Biochemist: The target is a virulence factor domain-containing protein from Chloroflexota.

Target sequence: MFLRILNLKVRIMYWKEIPVQVQATDDSETQSLQLEPRFQEAVDAVSMMEGSYGSDEYLDAWEWGEYTEIQGELSEVLKLVANRYNKGMPRDFVSKLRDLHRDGSRKTRPGSIDGWIKSD

Starting nanobody, numbered sequentially: ELQLVESGGGLVQAGGSLTVSCAASGRTISNIQVGWSRQAPGKERELVAGITATGKIYYADTVKGRFTISRDNAKNTLYLQMNSLKPEDTAMYYCAAAAFDSDGKMKRYWGQGTQVTVSG

Modelled complex:
Amino acid sequence: MFLRILNLKVRIMYWKEIPVQVQATDDSETQSLQLEPRFQEAVDAVSMMEGSYGSDEYLDAWEWGEYTEIQGELSEVLKLVANRYNKGMPRDFVSKLRDLHRDGSRKTRPGSIDGWIKSD
Amino acid sequence: ELQLVESGGGLVQAGGSLTVSCAASGRTISNIQVGWSRQAPGKERELVAGITATGKIYYADTVKGRFTISRDNAKNTLYLQMNSLKPEDTAMYYCAAAAFDSDGKMKRYWGQGTQVTVSG
Repeated sequence: MFLRILNLKVRIMYWKEIPVQVQATDDSETQSLQLEPRFQEAVDAVSMMEGSYGSDEYLDAWEWGEYTEIQGELSEVLKLVANRYNKGMPRDFVSKLRDLHRDGSRKTRPGSIDGWIKSD
Repeated sequence: ELQLVESGGGLVQAGGSLTVSCAASGRTISNIQVGWSRQAPGKERELVAGITATGKIYYADTVKGRFTISRDNAKNTLYLQMNSLKPEDTAMYYCAAAAFDSDGKMKRYWGQGTQVTVSG
């Protein structure tokens, strides 16, 4: 029995522009996978830097990105998408966010830093 | 569902010490954001101390050096040791947590609070 190929809807949970979780859903179930700890660590660091830590602004900034469609098996697609972020997001991305914040060019919408992801 | 119950509040003399505790049930607190907020009459709630989902510790400037937050993961309990208490520390102290719910939304959980009153 091989993988069941389905049309999955996949989306990313962000805190502002920082991705933290992948969610995939088919016609019957939904599964989620947390990204590596460095992404939540980034949320902690950036929220403290900008002064929103512990506030309603912090909570309100959690937002789903748009769905994309991916064909595949649910658990395998989750791993594949998560690995793009886990492996491809620059190790210094928090430092880059701090720099953008200080110079006023930071873009805080879901997906704004996904272009930084490096392909394998 | 996560539930939080504070205890250990009371009346204490200025310069004294007090520990408040927060017993958590329904889920573990070892990998979620937890902390203590306080609210004095007529004032907004303010974050006093927190432990991030990744274990970093935060203190408000007004309590730094005097208060110590800690977490006992085996007992699923959060603590706030308050030393060198001042009358301006008088407030209702709330245990708080932030975690994703089953729908994937970030949600804040509060306890009922425990009163700390500092006289003198």

Structural biologist: Every structure and outcome here is a computed prediction, not a measurement.

Biochemist: The first round is F100V, in the binder's CDR3. What happens?

Structural biologist: Phe100 rests against the target's Met13 and Trp62. Valine ranks worse, and the complex cannot be modelled with confidence. It is probably too small to cover that hydrophobic patch.

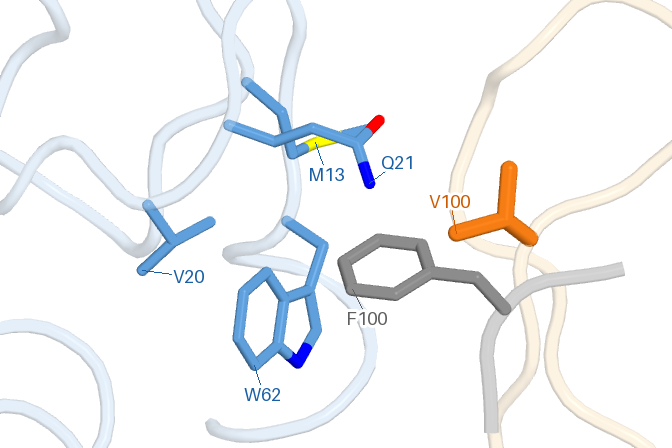
F100V near target Met13 and Trp62, with the old side chain gray, the new one orange and target residues blue. Dashes in these pictures mark polar contacts in a single prediction; the discussion ignores those that don't recur across predictions.

Biochemist: What about R108K, in the same loop?

Structural biologist: Arg108 hydrogen-bonds to the backbone of target Ser55 and touches Leu59. The swap ranks worse, with no reliable placement. Since lysine keeps the charge, arginine's reach or hydrogen-bonding geometry may matter.

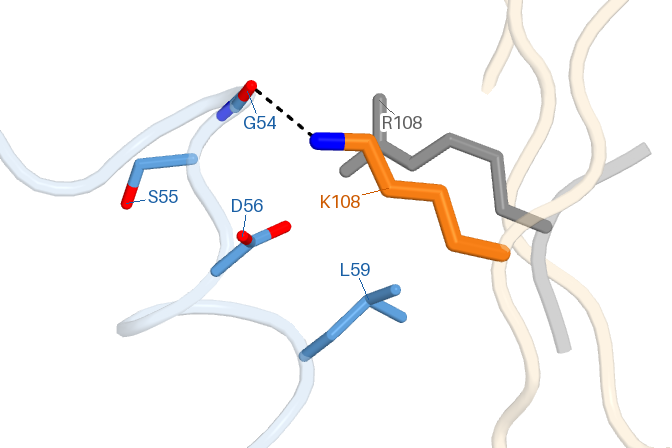
R108K beside target Ser55, Asp56 and Leu59.

Biochemist: And T52Y, in CDR2?

Structural biologist: Thr52 lies against target Asp44 and Tyr53, hydrogen-bonding to the aspartate. Tyrosine ranks far worse. Its contacts are uncertain, but a large ring may not fit there.

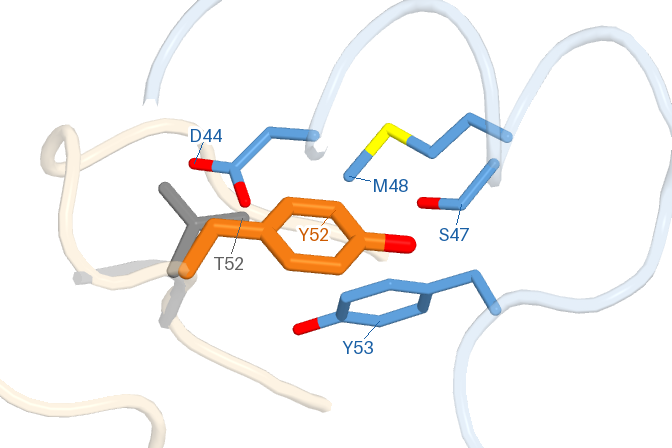
T52Y laid onto the earlier design's pose, near target Asp44, Met48 and Tyr53.

Biochemist: How does Q33W fare in CDR1?

Structural biologist: Gln33 touches target Tyr53. With tryptophan the design ranks worse and has no dependable pose, perhaps because the rigid indole is hard to accommodate. The starting design remains the current lead.

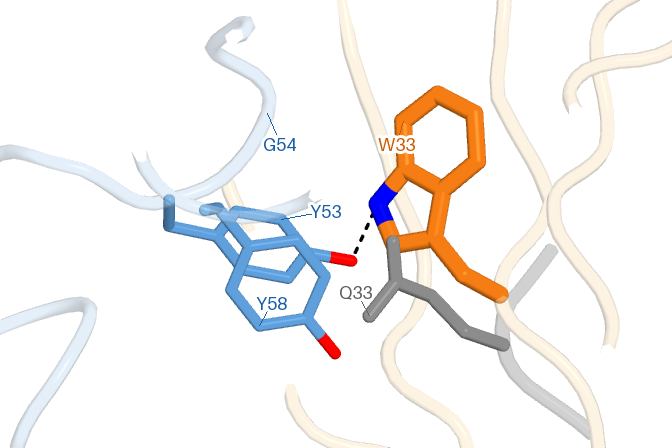
Q33W with target Tyr53, Gly54 and Tyr58.

Biochemist: What does G104D do in CDR3?

Structural biologist: Gly104 only grazes target Met13 and Trp64. Aspartate ranks better and joins the current lead. It lies against Trp64, so the gain plausibly comes from reaching a surface that glycine, with no side chain, leaves mostly uncovered.

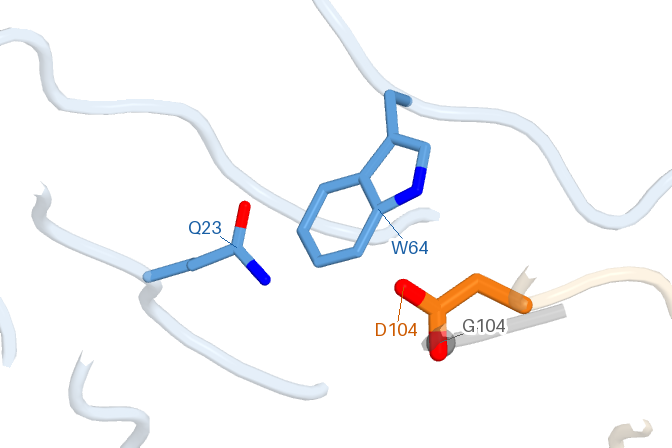
G104D beside target Gln23 and Trp64.

Biochemist: On that background, what about Q33R?

Structural biologist: Gln33 now touches the target's Tyr53 and Tyr58. Arginine ranks worse, so glutamine stays. The new side chain hydrogen-bonds to target Gln40 and Tyr58, forms a salt bridge with Asp44 and contacts Trp62, while the binder's own Tyr58 meets target Met48. However, binder Thr52 loses its Asp44 hydrogen bond and Tyr53 contact, and binder Ala53 leaves Gln40. Those losses may outweigh the gains in this design.

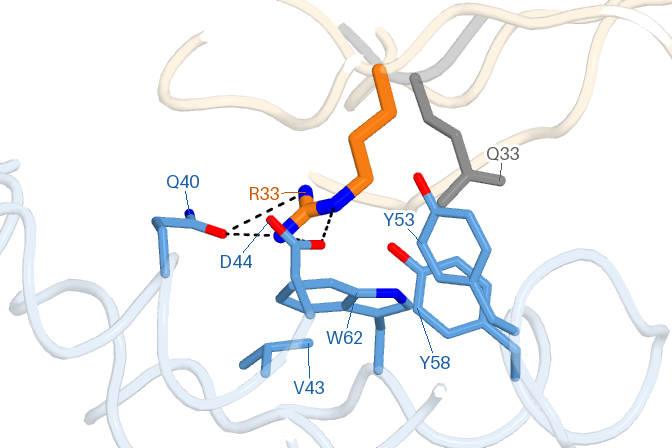
Q33R among target Gln40, Asp44, Tyr58 and Trp62.

Biochemist: How does D104I compare?

Structural biologist: Asp104 sits against target Trp64. Isoleucine ranks far worse, leaving the binding mode uncertain. A hydrophobic side chain that branches next to the backbone may suit this loop poorly.

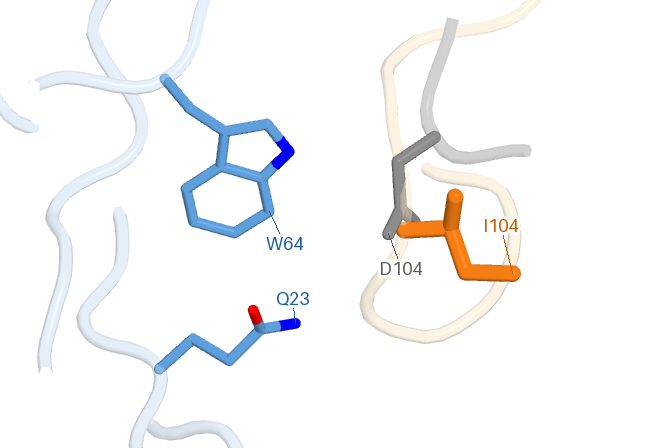
D104I near target Gln23 and Trp64.

Biochemist: What happens with A98Y, in CDR3?

Structural biologist: Ala98 just brushes target Leu59. This swap ranks better and is carried forward. Tyrosine contacts target Tyr58 and Leu59 and hydrogen-bonds to the Gly54 backbone, although binder Arg108 loses its own bond to that backbone. The ring probably fills space that alanine leaves empty.

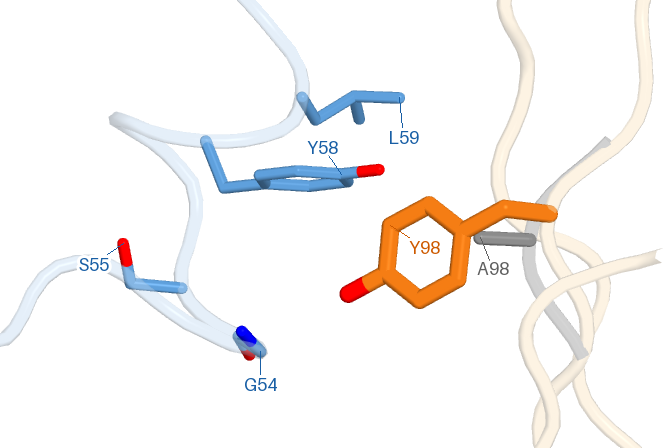
A98Y with target Gly54, Tyr58 and Leu59.

Biochemist: The next round is Q33R, on this current lead. How does it rank?

Structural biologist: Here Gln33 touches target Tyr53 and Tyr58, hydrogen-bonding to the latter. Arginine now ranks better and is kept. It hydrogen-bonds to target Tyr58 and to both the backbone and side chain of Gln40, forms a salt bridge with Asp44, and touches Tyr53 and Trp62. Binder Thr54, Tyr58 and Tyr98 gain contacts with target Pro37, Met48 and Gly54, respectively, while binder Thr52 and Ala53 suffer the same losses as before. Only Tyr98 distinguishes this from the earlier attempt, so it may support a fit in which arginine pays off.

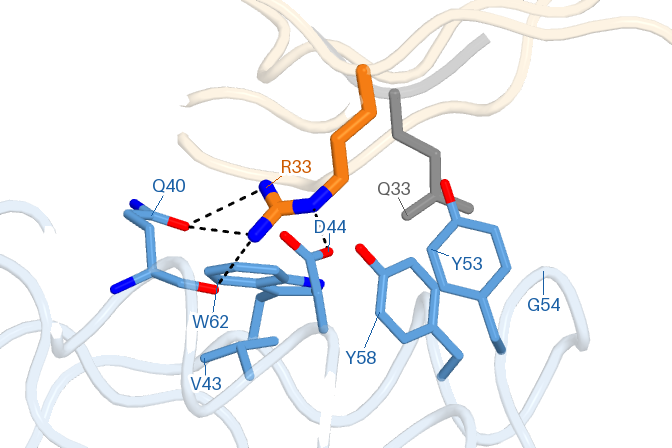
Q33R among target Gln40, Asp44, Tyr53, Tyr58 and Trp62.

Biochemist: And R33Y?

Structural biologist: Arg33 holds that network around target Gln40, Asp44 and Tyr58. The tyrosine variant ranks far worse. Of arginine's partners it keeps only Tyr53. Binder Asp104 also shifts its hydrogen bond from target Trp64 to Gln23, and binder Arg108 loses the Gly54 bond it has regained in the current lead. Losing arginine's polar network is the likely main cost.

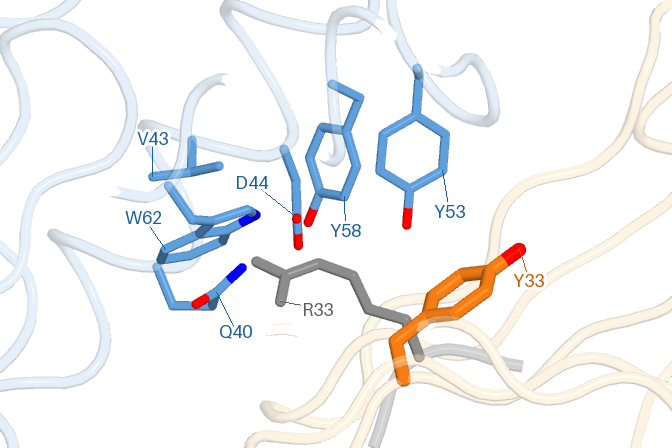
R33Y near target Gln40, Asp44 and Tyr53.

Biochemist: What does T52F do?

Structural biologist: Thr52 now touches only target Asp44. Phenylalanine ranks worse. It adds contacts with target Met48 and Tyr53, and binder Ala53 returns to Gln40. But binder Arg33 gives up its Gln40 hydrogen bonds and Asp44 salt bridge, instead bonding to the Tyr53 backbone and leaning on target Tyr58. Bulk here seems to disrupt more valuable interactions nearby.

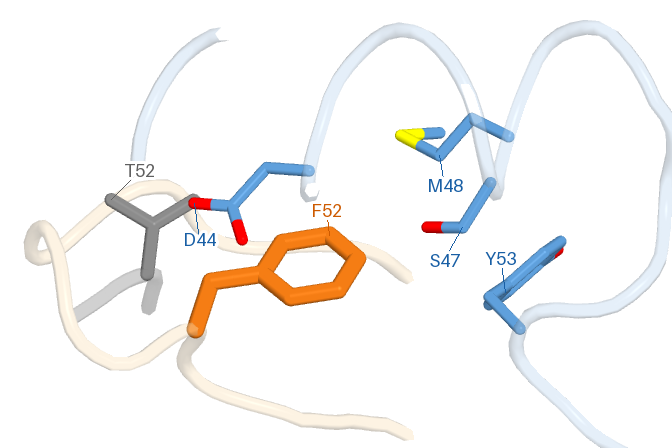
T52F beside target Asp44, Met48 and Tyr53.

Biochemist: How about Y98F?

Structural biologist: Tyr98 lies against target Gly54, Tyr58 and Leu59. The ranking is about the same, and the current lead keeps tyrosine. Phenylalanine preserves those contacts and adds Tyr53, suggesting that the ring matters more than the hydroxyl.

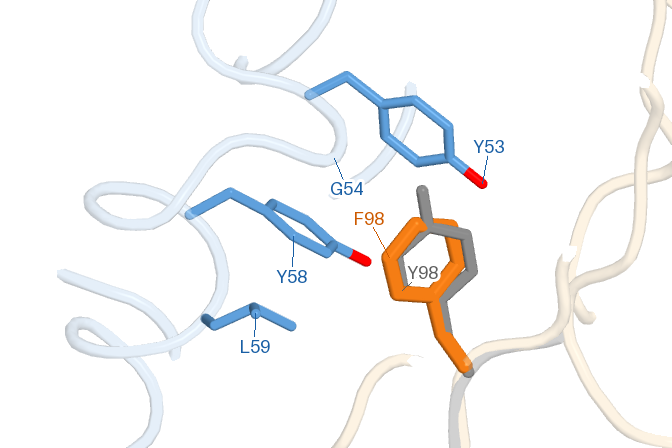
Y98F with target Tyr53, Gly54, Tyr58 and Leu59.

Biochemist: And K56N, in CDR2?

Structural biologist: Lys56 contacts target Glu41. The swap leaves the ranking essentially unchanged and is not kept. Asparagine hardly reaches Glu41, so that contact probably contributes little.

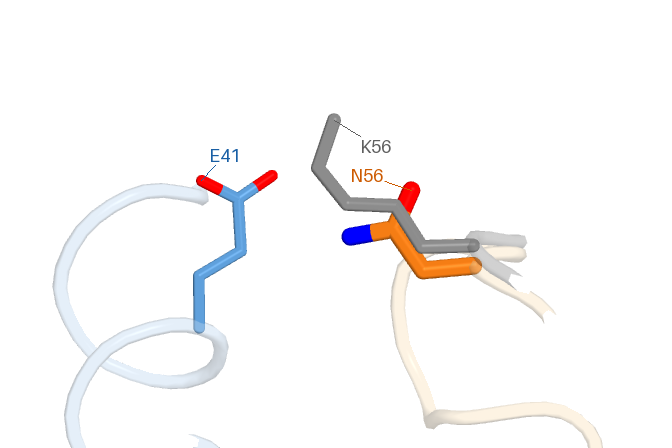
K56N beside target Glu41.

Biochemist: Where does D104L land?

Structural biologist: In the current lead, Asp104 both touches target Trp64 and hydrogen-bonds to it. Leucine ranks worse. It keeps the contact, but its side chain cannot accept a hydrogen bond, which may explain the drop.

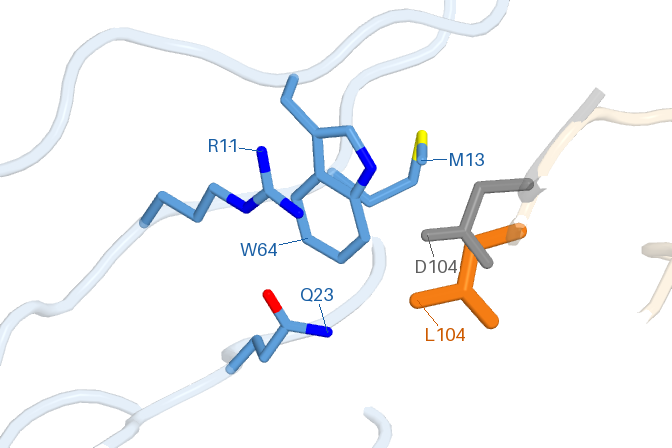
D104L near target Arg11, Met13 and Trp64.

Biochemist: What comes of Y98E?

Structural biologist: Tyr98 covers target Gly54, Tyr58 and Leu59. Glutamate ranks far worse, though it still reaches the latter two. Binder Thr54, Tyr58 and Arg108 pick up contacts with target Gln40, Tyr53 and Ser55, respectively, but binder Arg33 loses its Gln40 bonds and Trp62 contact. A charge on this largely nonpolar patch is probably costly and may shift the whole interface.

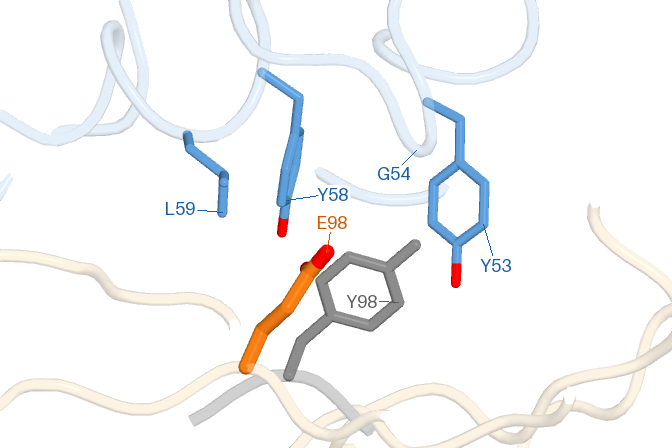
Y98E beside target Gly54, Tyr58 and Leu59.

Biochemist: And Y98N?

Structural biologist: This replaces the same ring on target Gly54, Tyr58 and Leu59, and it ranks far worse. No trustworthy pose emerges. Asparagine is neutral, so losing the aromatic surface seems damaging even without adding a charge.

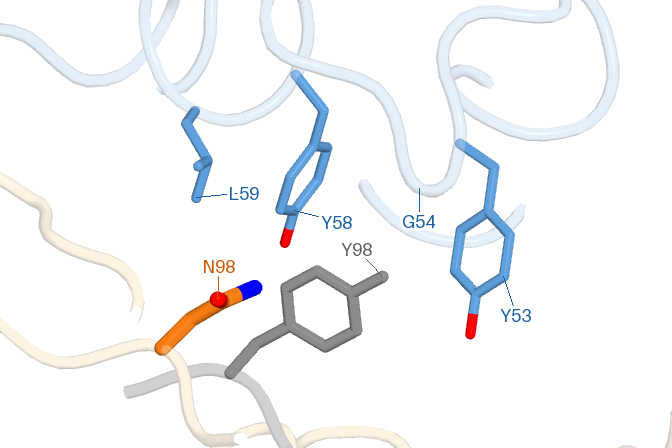
Y98N near target Gly54, Tyr58 and Leu59.

Biochemist: How does R33L fare?

Structural biologist: Arg33 bonds to target Gln40, Asp44 and Tyr58 and touches Tyr53 and Trp62. With leucine, the design ranks far worse. That side chain reaches only target Tyr53 and Tyr58. Binder Thr52 gains hydrogen bonds to Asp44 and Tyr53, but binder Thr54 leaves Pro37, binder Tyr58 leaves Met48, and Asp104 loses its bond to target Trp64. Hydrophobic contact apparently cannot replace arginine's charged tip.

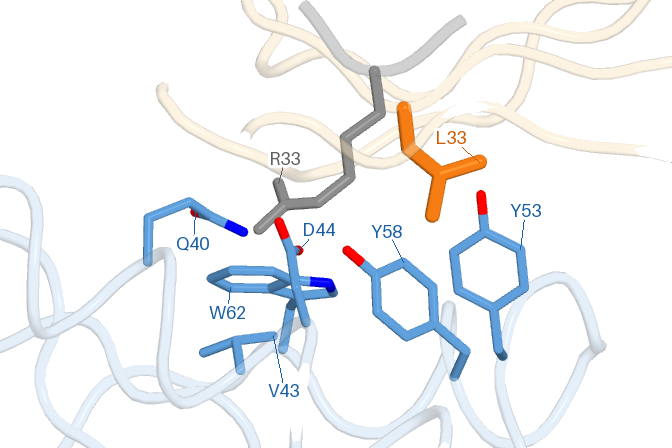
R33L among target Gln40, Asp44, Tyr53 and Tyr58.

Biochemist: What about D104N?

Structural biologist: Asp104 has its contact and hydrogen bond with target Trp64. Asparagine ranks worse. Despite its similar shape, it keeps the contact without the bond, perhaps because an amide is a weaker acceptor than a carboxylate.

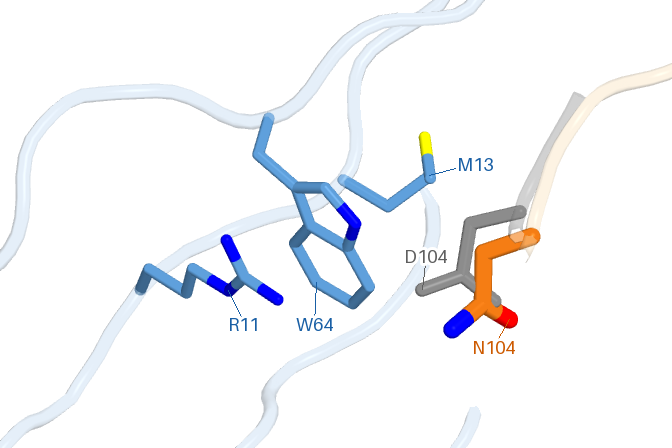
D104N with target Arg11, Met13 and Trp64.

Biochemist: And R108H?

Structural biologist: Arg108 now hydrogen-bonds to the target's Gly54 backbone, forms a salt bridge with Asp56 and touches Leu59. Histidine ranks far worse, and its placement is unreliable. Shorter and mostly neutral, it probably cannot supply the same interactions.

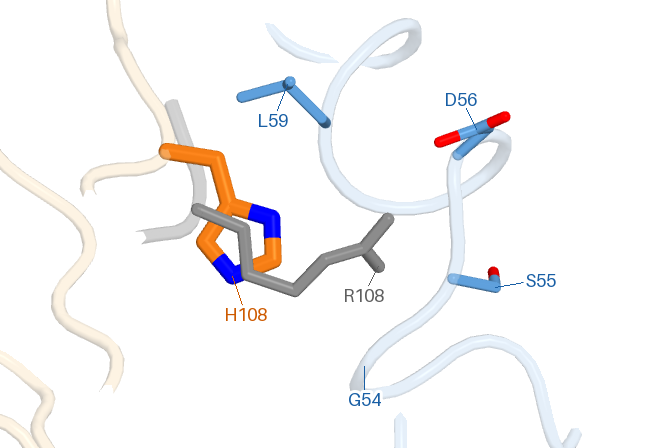
R108H beside target Gly54, Asp56 and Leu59.

Biochemist: Which design is best overall?

Structural biologist: The one carrying G104D, A98Y and Q33R. It ranks far better than the start, and its interface is predicted with confidence.

Final sequence: ELQLVESGGGLVQAGGSLTVSCAASGRTISNIRVGWSRQAPGKERELVAGITATGKIYYADTVKGRFTISRDNAKNTLYLQMNSLKPEDTAMYYCAAYAFDSDDKMKRYWGQGTQVTVSG

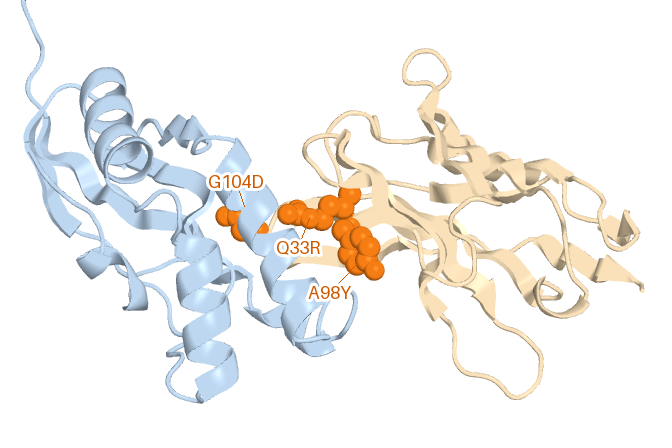
The whole final complex, with the target pale blue, the binder pale orange and the side chains changed from the start as orange spheres.

Biochemist: So what does this target want from a binder?

Structural biologist: The predictions favor an aromatic ring at binder position 98, tyrosine or phenylalanine, against target Gly54, Tyr58 and Leu59. With Tyr98 present, they favor arginine at 33 to engage target Gln40, Asp44 and Tyr58. They also prefer aspartate at 104 for target Trp64, arginine at 108 for Gly54 and Asp56, and phenylalanine at 100 over Met13 and Trp62. Binder Leu47 and Met106 add hydrophobic contacts, but no swap tests them.

The changes to avoid are large rings in place of Thr52, glutamate or asparagine at 98, hydrophobic or aromatic residues at 33, neutral replacements for Asp104, and shorter side chains at 100 or 108. A new contact is best judged alongside what its neighbors lose, and the same swap can rank differently once another position changes.